Researcher: The target is a DUF1508 domain-containing protein from Cyanobacteriota: MHSPNDYWGFRVTCVLGEGGWHWRVSQGSGASTTSAEIYDHPDLAIEAGQRWIVATTLHNSLNRCLSELLMRNVLHHQEYKNLMRSVAASGA

The starting design is a 64-residue minibinder: FNPVKVVFKTLDIFESFFLSRGIDEKKVKKAVKNKKKEVKKRAKEKKLQGLADILVDLLKELLN

Predicted structure:
Amino acid sequence: MHSPNDYWGFRVTCVLGEGGWHWRVSQGSGASTTSAEIYDHPDLAIEAGQRWIVATTLHNSLNRCLSELLMRNVLHHQEYKNLMRSVAASGA
Amino acid sequence: FNPVKVVFKTLDIFESFFLSRGIDEKKVKKAVKNKKKEVKKRAKEKKLQGLADILVDLLKELLN
């Protein structure tokens, strides 16, 4: 019953292209995103798509948190930029 | 990419930020410690969806 392509509320699929497999991610009826990277195996593409979902979701949530601080005048714009860079570097 | 590692590092970044802005040290450290415990619990249970909500909750706790 559990679909490996349903991950964090996103649909993750793989698509065979000219040079190998790509992941494709969509949410509901919205537009899909397809990887630029090519993978040797469909399972590898799915795993990469899942990692992309996790990284993207975390980044967006962190940006929302820090943007709230900015809106409430707890952060200056430069502090917001510095914190976002520090957080992004932590995930690299 | 390790989202648990990123959230732990972000909690440390936030702790340093809150302390540098003069929020009560005991309050900041207790709140951060509690959130780190929650992150560890989520990681152990493999419930990684919503990890960033822990960060939002910390903001709500320490900021008016």

What is the site like?

Modeller: It is largely helical and nonpolar, including target Val54, Leu58, Leu62, Cys65, Leu69, Leu83 and Val87. Target Trp8 lies in a loop, and Arg51, Arg72 and Glu79 add charge. Every structure and outcome here is computed, not measured.

Researcher: Does combining F1L, R21S, V56T and L59F in the binder favour binding or disfavour it?

Modeller: It is predicted to disfavour it relative to the start, our reference until a mutant does better. The mutations span the N-terminal loop and helices 1 and 3. Neither design is placed reliably on the target, so contacts cannot say why.

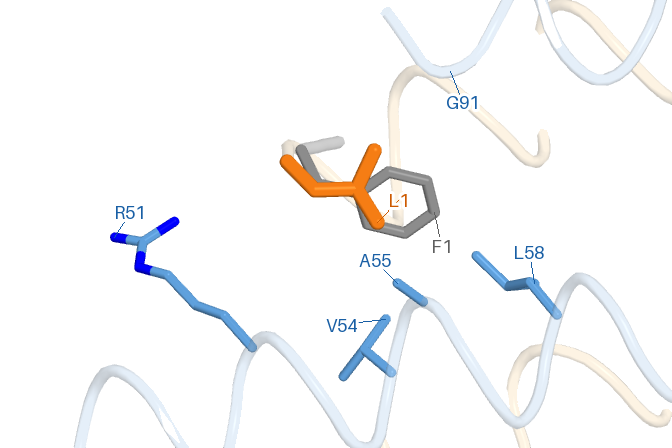
F1L with target Arg51, Val54 and Leu58; the old side chain is gray, the new one orange and target residues blue. The close-ups each come from a single predicted structure, whose polar contacts are dashed; some don't hold up in repeat predictions, and the text doesn't count them.

Researcher: Tell me whether the V6L, L63I mutant gains or loses affinity.

Modeller: It loses predicted affinity. Both swaps, in helices 1 and 3 respectively, stay aliphatic, and the binding mode remains uncertain.

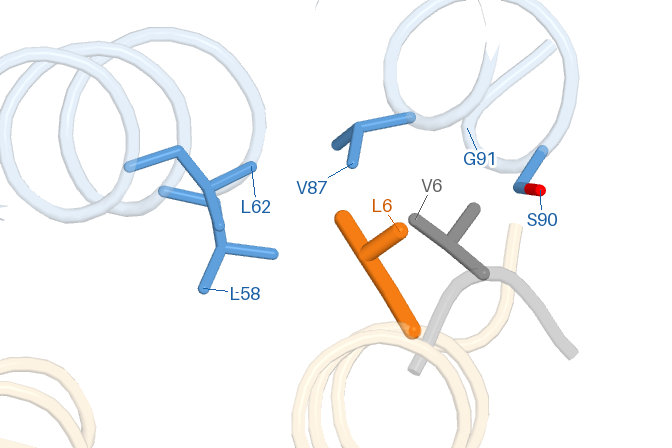
V6L with target Leu58, Leu62 and Val87.

Researcher: Hypothetically, would F14L with N64S make binding worse or better?

Modeller: Worse, as modelled. Helix 1 gives up an aromatic ring and the C-terminal residue shrinks, with no dependable contacts to interpret.

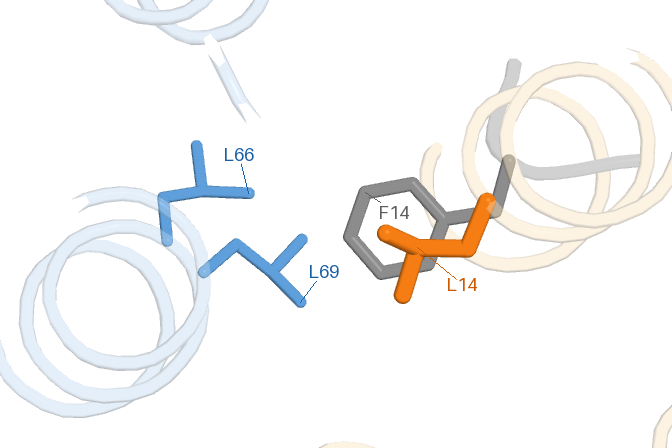
F14L with target Leu66 and Leu69.

Researcher: Is the set P3L, V7P, K9R and R21M neutral for binding?

Modeller: No, it's predicted to be detrimental. All lie in helix 1. A proline at position 7 might disrupt that helix, but its effect isn't isolated.

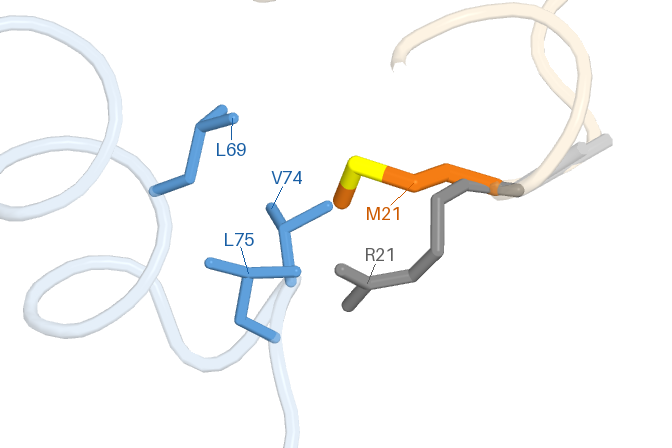
R21M with target Leu69, Val74 and Leu75, the old binder overlaid on the new pose.

Researcher: Do V6I, V56A, L63Q and N64R favour binding or disfavour it?

Modeller: They disfavour it, by prediction. Helix 3 loses nonpolar bulk at positions 56 and 63, which may matter, though the interface is still undefined.

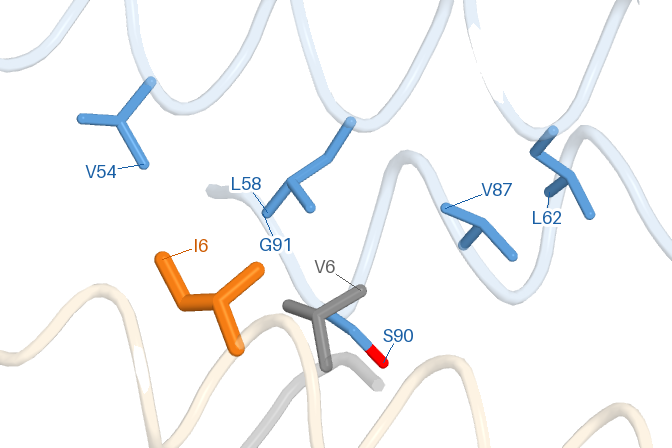
V6I with target Leu58, Leu62 and Val87.

Researcher: Tell me whether R21E gains or loses affinity.

Modeller: It loses computed affinity. This reverses a charge on helix 1, suggesting that an acid suits the position less than arginine does.

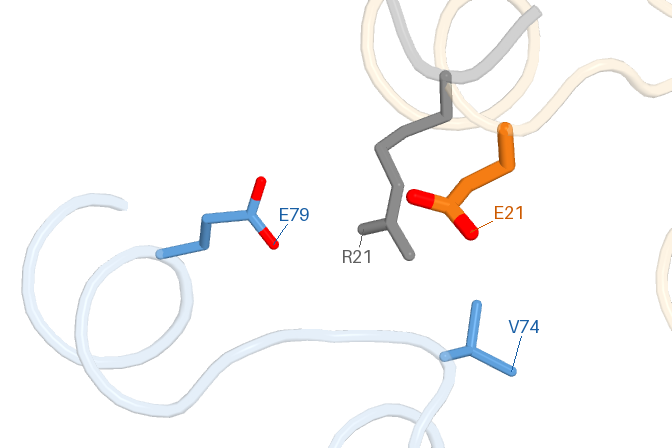
R21E with target Val74 and Glu79.

Researcher: Would V7F, I13V, R21L and L63V make binding worse or better?

Modeller: Worse, in the prediction. Three nonpolar side chains change size and a charge disappears, without a credible complex to separate their effects.

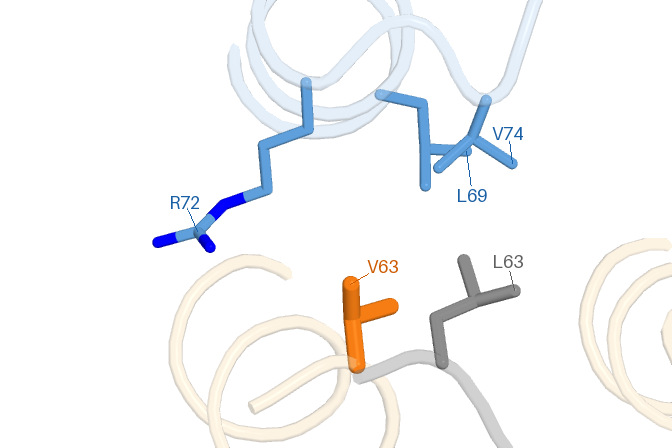
L63V with target Leu69, Arg72 and Val74.

Researcher: Is I13L a neutral change?

Modeller: No, it's expected to weaken binding. Only the branching of a helix 1 side chain changes, and the cause is unclear.

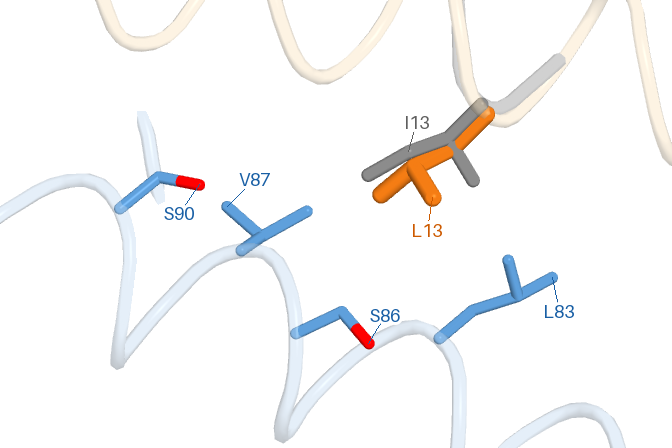
I13L with target Leu83, Ser86 and Val87.

Researcher: Does R21L alone favour binding or disfavour it?

Modeller: Disfavours it, as computed. Leucine and glutamate both fall short, so arginine's positive charge or reach may be useful, though these uncertain poses identify no partner.

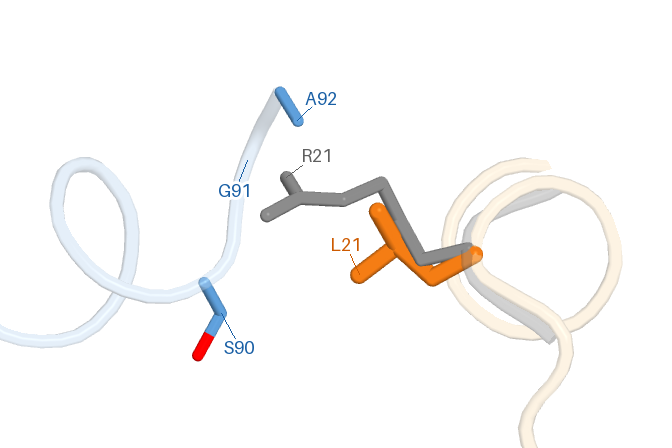
R21L with target Ser90, Gly91 and Ala92, the old binder overlaid on the new pose.

Researcher: Tell me whether F1M with Q49E gains or loses affinity.

Modeller: It loses modelled affinity. The N-terminal ring goes and helix 3 acquires a negative charge; either could be responsible.

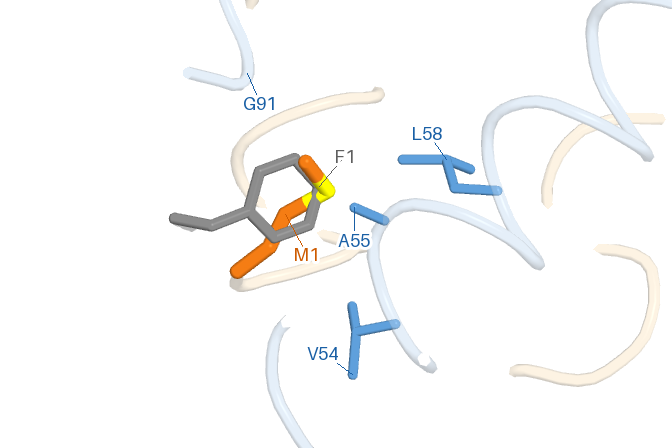
F1M with target Val54, Ala55 and Leu58.

Researcher: Would L59I make binding worse or better?

Modeller: Predicted binding is worse. Branching next to the backbone may suit helix 3 less well, but no trustworthy contacts explain it. The start remains the reference.

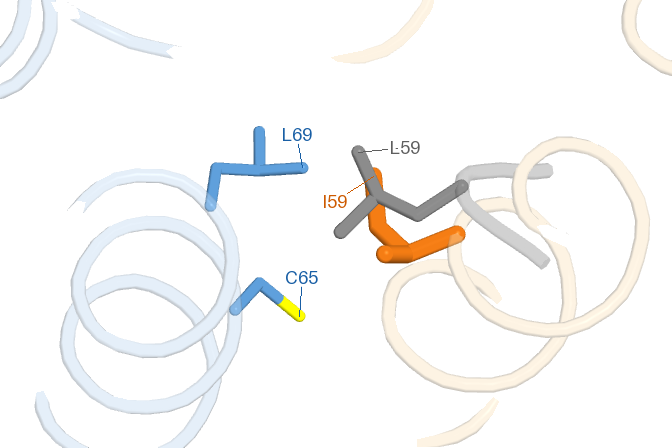
L59I with target Cys65 and Leu69.

Researcher: Is T10Y with L48Q neutral as far as binding goes?

Modeller: No, it's predicted to be highly beneficial, and this mutant becomes the reference. The binder now has a defined placement. Its Tyr10, in helix 1, lies against target Leu58, Leu62, Val87 and Ser90 and hydrogen-bonds to the Val87 backbone. Its Gln48, in helix 3, rests on target Trp8. A large ring plausibly covers the nonpolar patch better than small, polar threonine, but neither mutation can be credited alone.

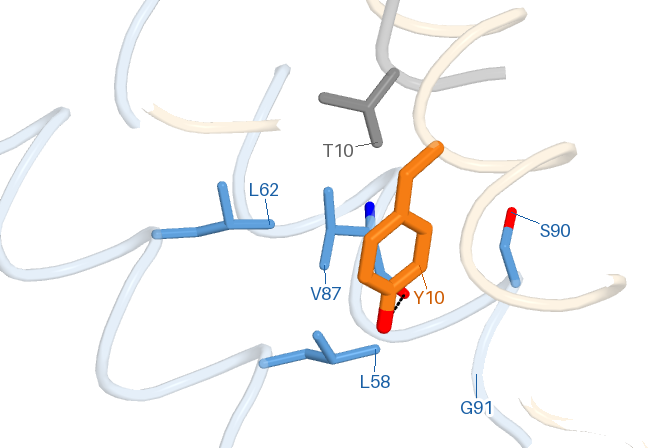
T10Y with target Leu58, Leu62, Val87 and Ser90.

Researcher: Does Q48I favour binding or disfavour it?

Modeller: It favours predicted binding and is carried forward. Gln48 leaned on target Trp8; Ile48 keeps that contact, reaches target Thr57 and forms a backbone-to-backbone hydrogen bond with Trp8. A nonpolar side chain probably fits beside the indole better than an amide.

Elsewhere, binder Phe1 gains a backbone hydrogen bond to target Tyr7 and leaves target Glu47. Binder Lys46 replaces Gln49 against target Trp8, and binder Arg21 meets target Glu79.

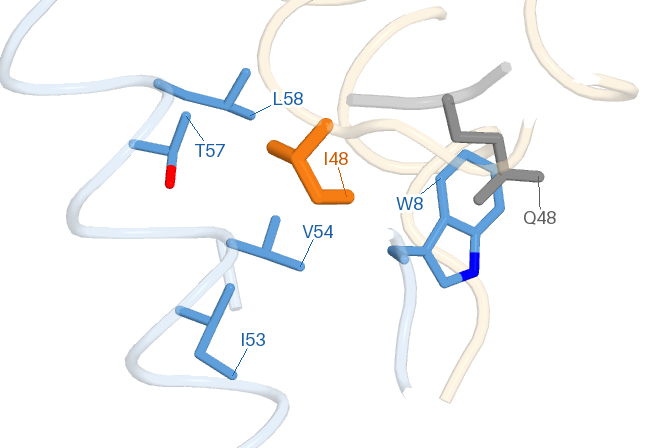
Q48I with target Trp8, Val54 and Thr57, the old binder overlaid on the new pose.

Researcher: Tell me whether the V6R, F14L, F17Y, L51I mutant gains or loses affinity.

Modeller: It loses predicted affinity, so the reference stands. Binder Phe14 sat against target Leu62, Leu83 and Val87, whereas Leu14 only grazes Leu83. Binder Arg6 makes firmer contact than valine did and hydrogen-bonds to the target Gly91 backbone, but brings positive charge near target Arg51.

Binder Tyr17 keeps its ring's contacts and adds a hydrogen bond to target Glu79, while Ile51 stays on target Trp8. Binder Tyr10, Arg21 and Leu63 each lose some packing. Poorer nonpolar contact and charge repulsion may outweigh the new hydrogen bonds.

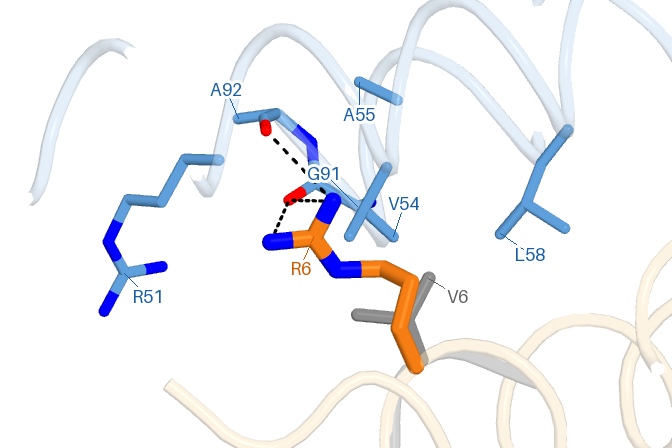
V6R with target Arg51, Leu58 and Gly91.

Researcher: Would Y10I, N34D, R42K and N64Q make binding worse or better?

Modeller: Better, as modelled, and all four enter the reference. Binder Ile10 retains target Leu62, Val87 and Ser90, giving up tyrosine's hydrogen bond and its contacts with Leu58 and Gly91. Binder Val6 now settles against target Ser90 and Gly91, perhaps because its smaller neighbour leaves room. Binder Ile13 and Phe14 lose packing with target Val87, as does binder Arg21 with target Glu79.

Binder positions 34 and 42, in helix 2, have no lasting target contact before or after, and position 64 still just brushes target Leu69 and Arg72. Y10I is the main interface change, but it isn't isolated, and the contacts don't fully explain the gain.

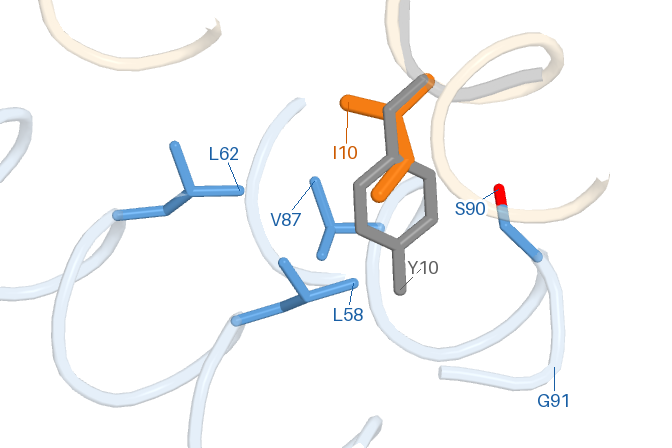
Y10I with target Leu62, Val87 and Ser90.

Researcher: Is the set P3M, R21N, I48V and K60L neutral?

Modeller: No, it's predicted to be severely detrimental. In the reference, binder Pro3 and Ile48 both contact target Trp8 and Val54, and binder Lys60 lies against target Cys65. Binder Arg21 forms a salt bridge with target Glu79 and a hydrogen bond to the target Val74 backbone. The mutant can no longer be placed reliably. Asparagine cannot make that salt bridge, and valine offers less surface than isoleucine, but any of the four could contribute.

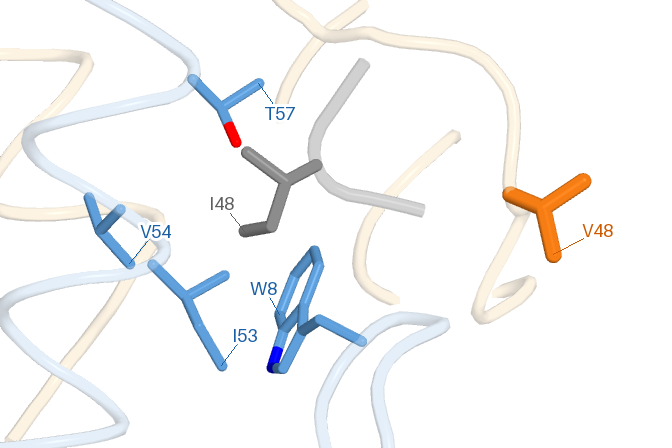
I48V with target Trp8, Val54 and Thr57, the mutant overlaid on the earlier design's pose.

Researcher: Which design is best overall?

Modeller: The one carrying T10I, N34D, R42K, L48I and N64Q, with a confidently modelled interface and far better predicted binding than the start: FNPVKVVFKILDIFESFFLSRGIDEKKVKKAVKDKKKEVKKKAKEKKIQGLADILVDLLKELLQ

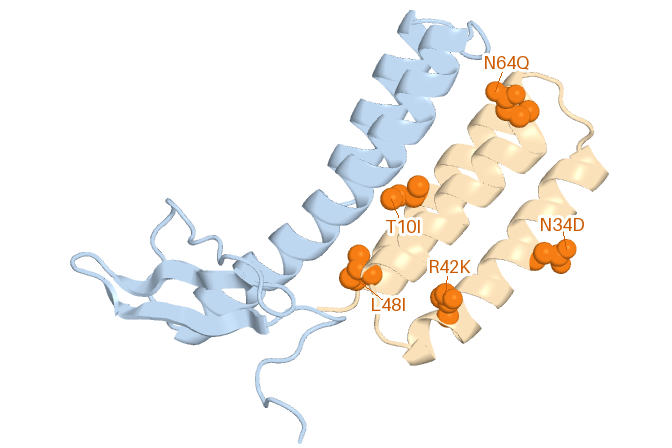
The final complex, with the target pale blue, the binder pale orange and side chains that differ from the start as orange spheres.

Researcher: What does this target want from a binder?

Modeller: The predictions favour a mostly nonpolar face built from helices 1 and 3. Binder position 10 suits a hydrophobic side chain against target Leu62 and Val87, with no need for tyrosine's hydrogen bond. At position 48, beside target Trp8, isoleucine beats glutamine, the only gain traced to a single mutation.

Around these, the best design keeps Phe14 and Phe17 against target Leu83, and Leu55, Val56, Leu59 and Leu63 along the target helix bearing Leu62, Cys65 and Leu69. Arginine is favoured at binder position 21, opposite target Glu79; every mutant replacing it fared worse. Less certainly, since the evidence comes from combined mutations, the predictions argue against shrinking binder Phe14 or Ile48, or putting a positive charge at position 6 near target Arg51.